Interviewer: The target is a sugar phosphate isomerase/epimerase family protein from Lachnospiraceae.

Target sequence: MAQKLNTAGKILKEGGISLLYHNHNCEFRKVGAGKCAYDVLIEKTNPEYVNFEFDSCWATEVGVDTIALMERLGERMKLYHINDRGTRMSGPGGQILKSDSMELGYGNMNLTKMVDIAQKNGVDAVILESHKNWVDKSTVKSFQLNAKFMNEYVV

Starting minibinder: MRFAKIDSQGRIYFLDLDGRNLTISISRDSVHLIVDKNGDPHLILVLNGKIYYARDIDELRELIRRARQ

The two are predicted to dock like this:
Amino acid sequence: MAQKLNTAGKILKEGGISLLYHNHNCEFRKVGAGKCAYDVLIEKTNPEYVNFEFDSCWATEVGVDTIALMERLGERMKLYHINDRGTRMSGPGGQILKSDSMELGYGNMNLTKMVDIAQKNGVDAVILESHKNWVDKSTVKSFQLNAKFMNEYVV
Amino acid sequence: MRFAKIDSQGRIYFLDLDGRNLTISISRDSVHLIVDKNGDPHLILVLNGKIYYARDIDELRELIRRARQ
Repeated sequence: MAQKLNTAGKILKEGGISLLYHNHNCEFRKVGAGKCAYDVLIEKTNPEYVNFEFDSCWATEVGVDTIALMERLGERMKLYHINDRGTRMSGPGGQILKSDSMELGYGNMNLTKMVDIAQKNGVDAVILESHKNWVDKSTVKSFQLNAKFMNEYVV
Repeated sequence: MRFAKIDSQGRIYFLDLDGRNLTISISRDSVHLIVDKNGDPHLILVLNGKIYYARDIDELRELIRRARQ
């Protein structure tokens, strides 16, 4: 994977395009020697050719220390893909719930700290993309809540 | 700023912050909010296979209202 990324990143750079790897949760699978696949991506990719869009919500889902990882990425973190993560009450009370993406500020992630780190790292943009689990099943209402957070804490 | 973003499945998405171009799938509804380091917003809603662009939320609401079936 890393060698193919370095080759692609070099070609794209010649065309004026920066290659970024965008994680989900699978990159945090342990791959031996106390490392996850994301560690290998950081170590084996060339920062001249390959950098990162970090998705902290997916890292949080699997128990990653996201603040430490964002600090480790430093200037290699070129974009910050932001979401919150938490649960909504569903069905009878008291059941074990699966976590999901949440509108910004309505989950359990320390987003203000993560935004501060992303900005210190010099990210070119903070990006929210939401496909599901909208408040009241409303894209418009979810959009309004997320835009309020972005305007208050990112702008 | 022109980016190509790749994931574990080899899916590639383009983003051009200067030209405000990006690769967006219209096969599902989605909300996209982008704020660049200058504080400039890009507000994008994919709804029922259509893409709505706006610079602020009131503009986006108006675009959706006009397109309502």

Designer: All structures and binding effects here are predicted by a model, and none is an experimental result.

Interviewer: The first round makes Arg28→Ile and Leu33→Val in the binder. What happens?

Designer: The design ranks worse. Loop residue 28 gives up its hydrogen bond to the target's His131. On the third strand, Val33 keeps the backbone pairing with the target's Leu128 but no longer reaches Asn146 or Ala147 in the neighboring helix. Either loss could matter, and the starting design remains the template.

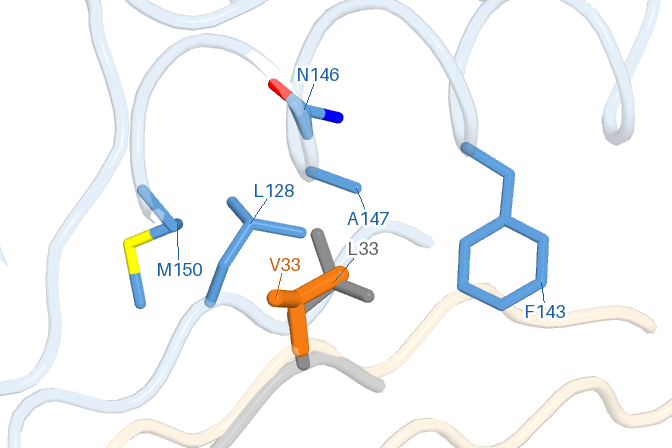
Leu33→Val near the target's Leu128, Phe143, Asn146 and Ala147, with the old side chain gray, the new one orange and target residues blue. Only one of the repeated predictions is pictured each time, with dashes for its possible hydrogen bonds; the text counts only contacts that most of the models share.

Interviewer: What about Lys5→Phe with Phe14→Thr?

Designer: That pair ranks far worse. Lys5, on the first strand, forms a salt bridge with the target's Glu53. Phenylalanine packs against Glu53, Leu20 and Leu79, but offers the carboxylate no polar partner. Phe14 only grazes the target, so replacing it may affect the binder's own fold instead.

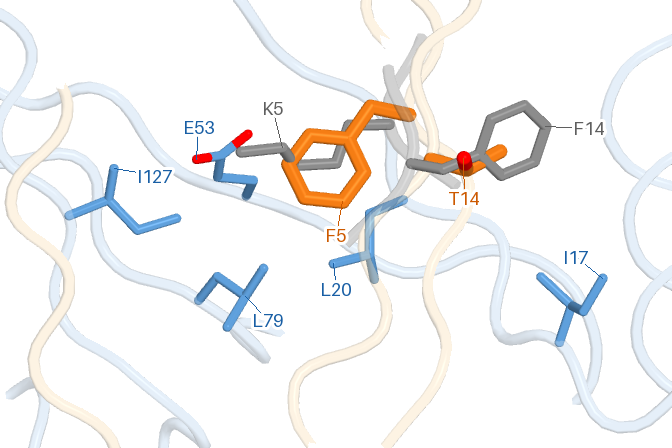
Lys5→Phe and Phe14→Thr with the target's Ile17, Leu20, Glu53 and Leu79.

Interviewer: And Asp7→Glu alone?

Designer: It ranks far worse, and no reliable bound arrangement emerges. Asp7 rests against the target's His24. Glutamate has the same charge and one more methylene, so I infer a tight limit on length or geometry here.

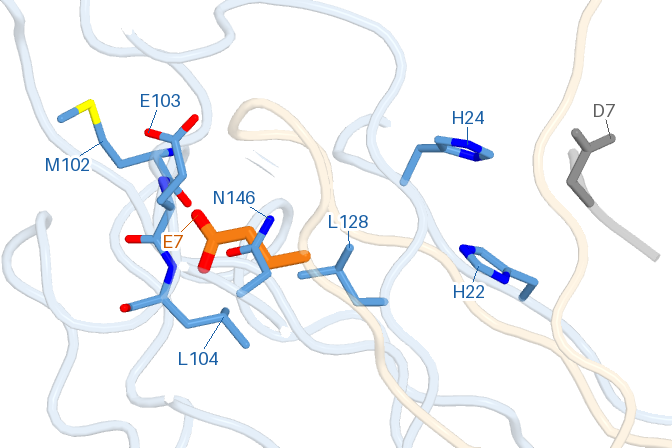
Asp7→Glu laid onto the earlier design's pose, near the target's His22 and His24.

Interviewer: How does Lys5→Glu fare alongside Arg61→His?

Designer: About level with the template, which stays. Residue 61, in the binder's helix, is marginal to the interface either way. Glu5 replaces the salt bridge with a like charge near the target's Glu53, which should be unfavorable. The contacts don't explain this tolerance, though the binder's Asp29 and Leu45 newly meet the target's Thr139.

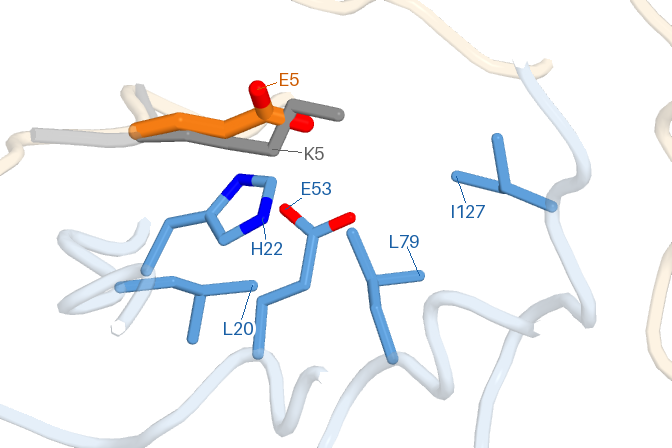
Lys5→Glu beside the target's Glu53, Leu20 and His22.

Interviewer: Next come Lys5→His and Val31→Leu.

Designer: Together they rank far worse. His5 makes a hydrogen bond to the target's Glu53 in place of the salt bridge. Leu31, on the third strand, still touches the target's Phe143 but loses Thr139. Leucine branches farther from the backbone than valine and may fit poorly, but the two effects can't be separated.

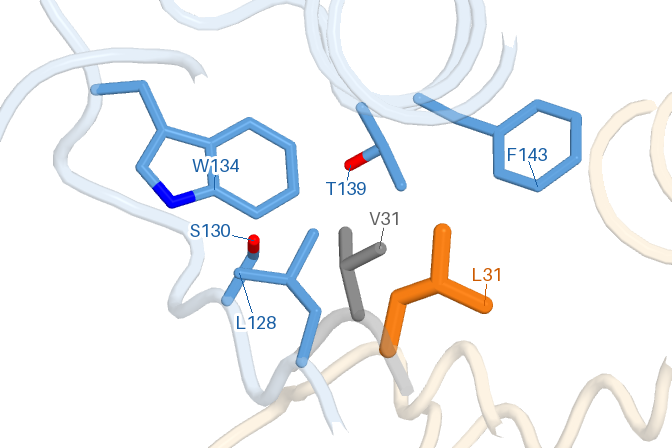
Val31→Leu near the target's Ser130, Thr139 and Phe143.

Interviewer: What do Val31→Ile and Leu33→Met do?

Designer: They rank better and give a new template. Ile31 keeps valine's strand-friendly beta branching and extends its packing to the target's Leu128, Ser130 and Ser142. Flexible Met33 retains all of leucine's partners. The binder's Leu45 also settles against the target's Thr139 and Phe143, while contact with His131 disappears. Fuller hydrophobic packing is a plausible reason, though neither substitution is isolated.

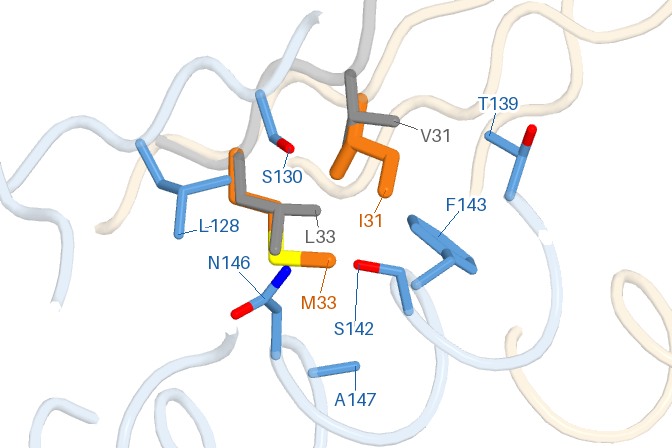
Val31→Ile and Leu33→Met among the target's Leu128, Thr139, Ser142 and Phe143.

Interviewer: On that template, what does His32→Lys bring?

Designer: Essentially no change in rank, so it isn't kept. Histidine already lies against the target's Glu129, and lysine adds a salt bridge. The cost of stripping water from both charges may offset their attraction.

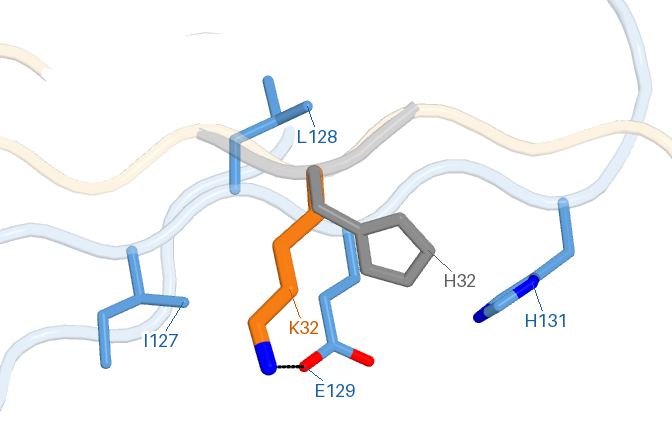
His32→Lys beside the target's Glu129 and His131.

Interviewer: And Lys37→Ile?

Designer: The rank holds steady, and the template stays. This loop residue loses its salt bridge to the target's Asp124 but keeps the packing and backbone hydrogen bonding, so the charge appears dispensable.

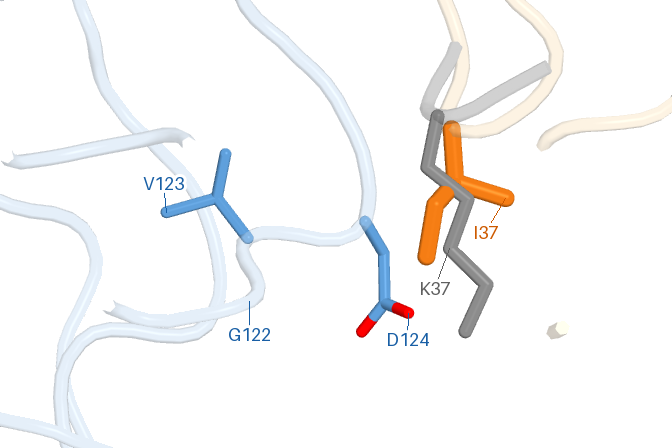
Lys37→Ile next to the target's Val123 and Asp124.

Interviewer: What comes of Ile57→Phe, in the binder's helix?

Designer: It ranks better and is carried forward. In the template, Ile57 just brushes the target's Asn151. The larger ring reaches Ala147, Met150, Asn151 and Val155, probably helping by covering a mostly nonpolar patch at the end of the target's helix.

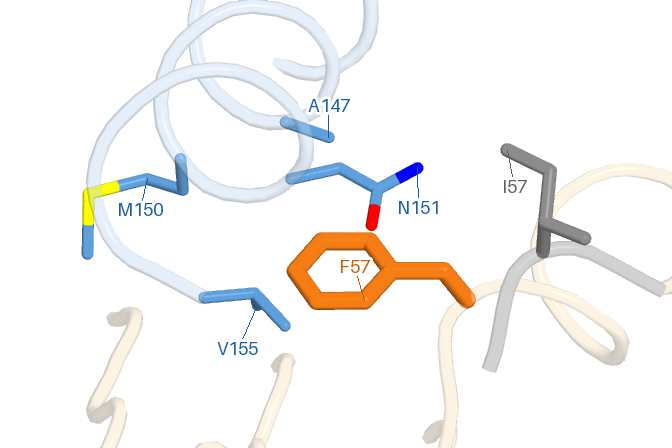
Ile57→Phe against the target's Ala147, Met150, Asn151 and Val155.

Interviewer: How about Lys5→Ala?

Designer: Far worse in rank, with no dependable model of the complex. A methyl group can't replace lysine's packing or salt bridge with the target's Glu53. Since glutamate is tolerated in a paired substitution, length and a polar tip may matter more than positive charge.

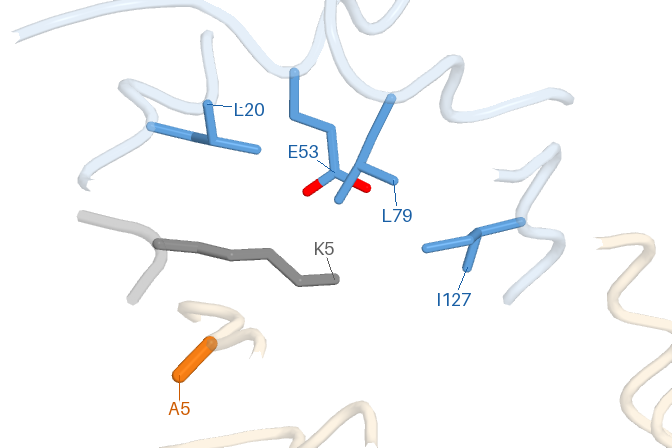
Lys5→Ala laid onto the earlier design's pose, near the target's Leu20 and Glu53.

Interviewer: And its neighbor, Ile6→Phe?

Designer: That ranks about the same and isn't adopted. The ring keeps contact with the target's Leu5 and Tyr21 but loses Leu19. Backbone hydrogen bonds to Leu20 and His22 persist, which may be why either hydrophobic side chain serves.

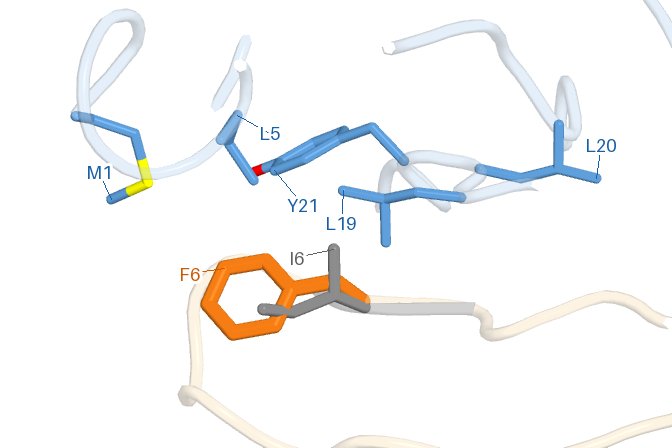
Ile6→Phe near the target's Leu5, Leu19 and Tyr21.

Interviewer: What happens with His32→Asn?

Designer: The ranking hardly moves, and histidine stays. Asparagine makes only glancing contact with the target's Leu128 and Glu129, suggesting that histidine's packing on Glu129 contributes little.

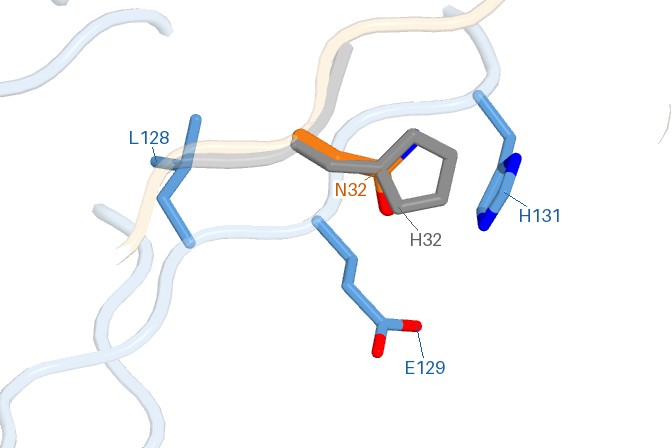
His32→Asn beside the target's Leu128 and Glu129.

Interviewer: Now take Asp29→Thr with Ile31→Val.

Designer: This variant ranks worse. Loop residue 29 touches the target's Trp134 either way, but Val31 loses packing against Leu128, Ser130, Thr139 and Ser142. The binder's Leu45 also parts from Thr139 and Phe143. That supports a role for isoleucine's extra carbon, although Thr29 may share responsibility.

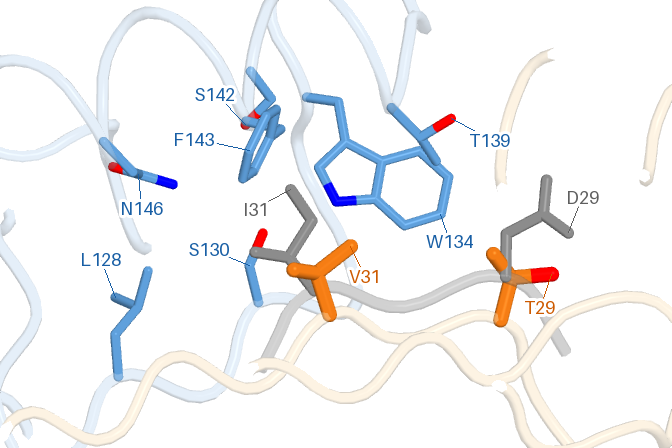
Ile31→Val and Asp29→Thr near the target's Trp134, Thr139, Ser142 and Phe143.

Interviewer: What about Leu45→Arg, on the fourth strand?

Designer: It ranks far worse. Leucine lies against the target's Thr139 and Phe143, whereas arginine scarcely reaches Thr139, and the binder's Leu43 loses Phe143 too. A charged group probably disrupts this hydrophobic cluster.

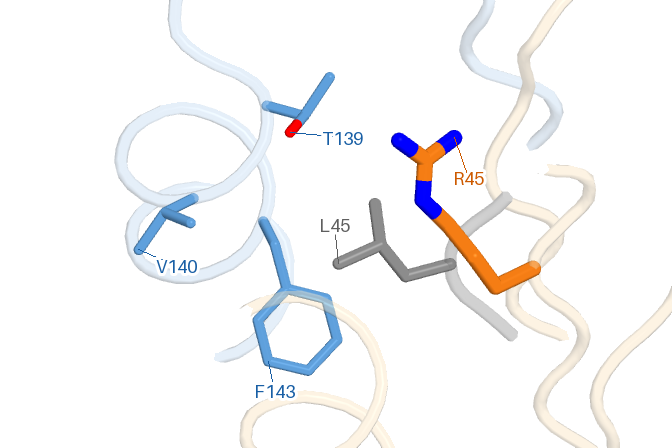
Leu45→Arg near the target's Thr139, Val140 and Phe143.

Interviewer: And Leu47→Arg with Phe57→Gln?

Designer: They come out roughly even with the template, which is retained. Gln57 gives up the ring's packing and only skims the target's Asn151. Arg47, on the fourth strand, packs against the target's Val140, which leucine hardly touches. One change may compensate for the other, but that is uncertain.

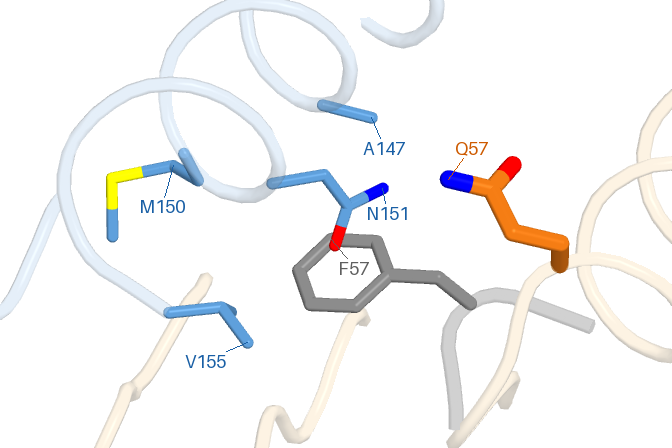
Phe57→Gln near the target's Ala147, Met150, Asn151 and Val155.

Interviewer: How do Ala4→Asn and Leu45→Ile turn out?

Designer: The result ranks far worse. Neither new residue holds a stable contact with the target. Ala4's backbone hydrogen bonds to the target's Ser18 and Leu20 vanish, as does Leu45's packing on Thr139 and Phe143. Asparagine is a poor strand former and may upset the pairing, but isoleucine's shape could also be responsible.

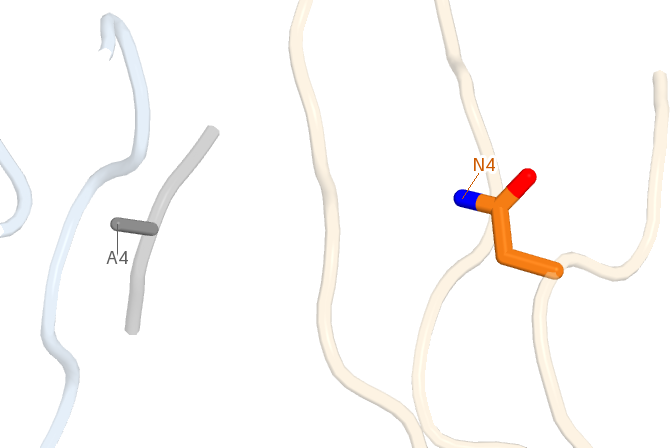
Ala4→Asn with the old binder laid onto the new pose, where no target residue is close enough to be drawn.

Interviewer: What of Met1→Ile with Lys5→His?

Designer: That also ranks far worse. Ile1 packs on the target's Asp124 as methionine does. His5 trades the Glu53 salt bridge for a hydrogen bond, and the binder's Asp7 loses the target's His24. Both variants containing His5 fare badly, which implicates the short, rigid ring without isolating it.

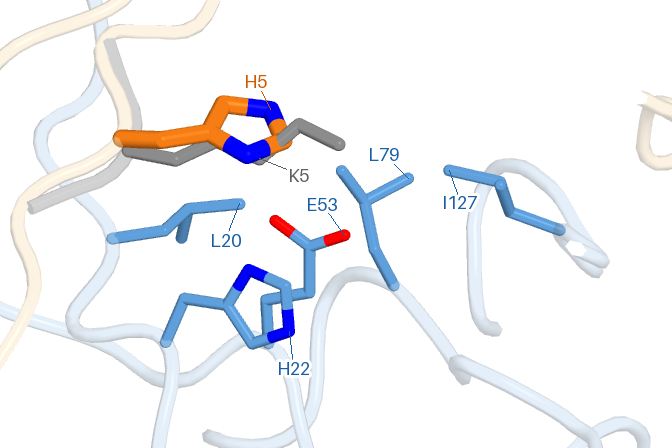
Lys5→His beside the target's Glu53, Leu20 and His22.

Interviewer: And His32→Lys combined with Leu60→Val?

Designer: This ranks better and becomes the template. Lys32 forms its salt bridge with the target's Glu129, and the binder's Arg28 regains His131. In the helix, the smaller Val60 keeps leucine's contacts with the target's Phe143 and Ala147. Lys32 alone is neutral on the earlier template lacking Phe57, so the gain may come from Val60 or the combination. The contacts don't settle it.

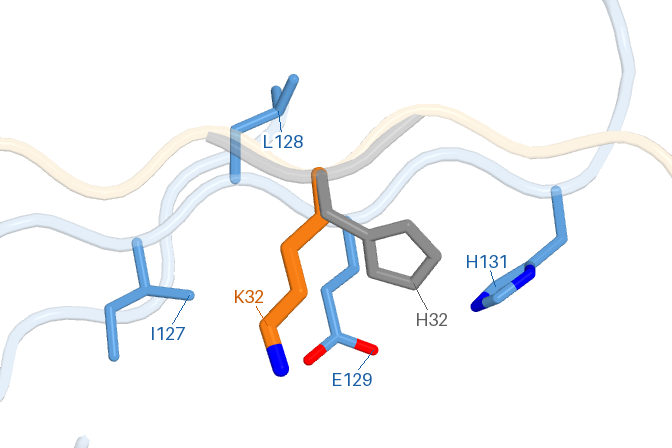
His32→Lys near the target's Ile127, Glu129 and His131.

Interviewer: Which design is best overall?

Designer: That one, carrying Val31→Ile, His32→Lys, Leu33→Met, Ile57→Phe and Leu60→Val. It ranks far better than the start, and its interface is predicted with confidence.

Final sequence: MRFAKIDSQGRIYFLDLDGRNLTISISRDSIKMIVDKNGDPHLILVLNGKIYYARDFDEVRELIRRARQ

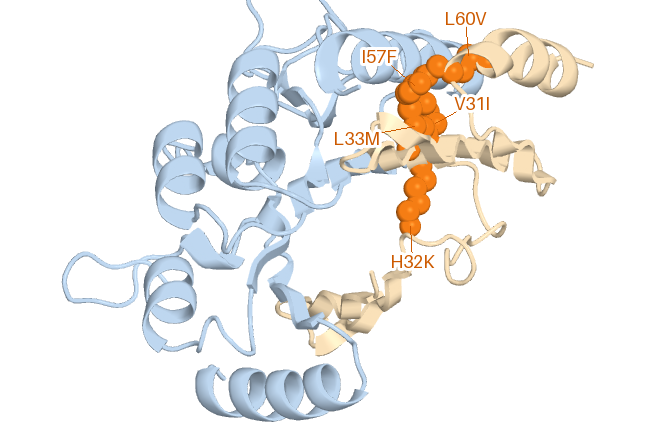
The whole final complex, with the target pale blue, the binder pale orange and side chains that differ from the start as orange spheres.

Interviewer: What does this target want from a binder?

Designer: The predictions favor two paired strands: binder residues 2 to 6 along the target's Ser18 to His22, and residues 31 to 37 along its Ser130 to Asp124. The first does well with alanine at 4, a hydrophobic residue at 6, aspartate at 7 and a long, polar side chain at 5, with lysine the natural partner for the target's Glu53.

They also favor hydrophobic cover for the target's helix around Phe143, from the binder's Ile31, Met33, Leu45 and Val60, with Phe57 reaching toward its end. Salt bridges from binder positions 32 and 37 appear to add little alone.

The models argue against alanine at 5, glutamate at 7 and arginine at 45. On the weaker evidence of paired substitutions, they also disfavor rings at 5, asparagine at 4, leucine or valine at 31, valine at 33 and isoleucine at 45.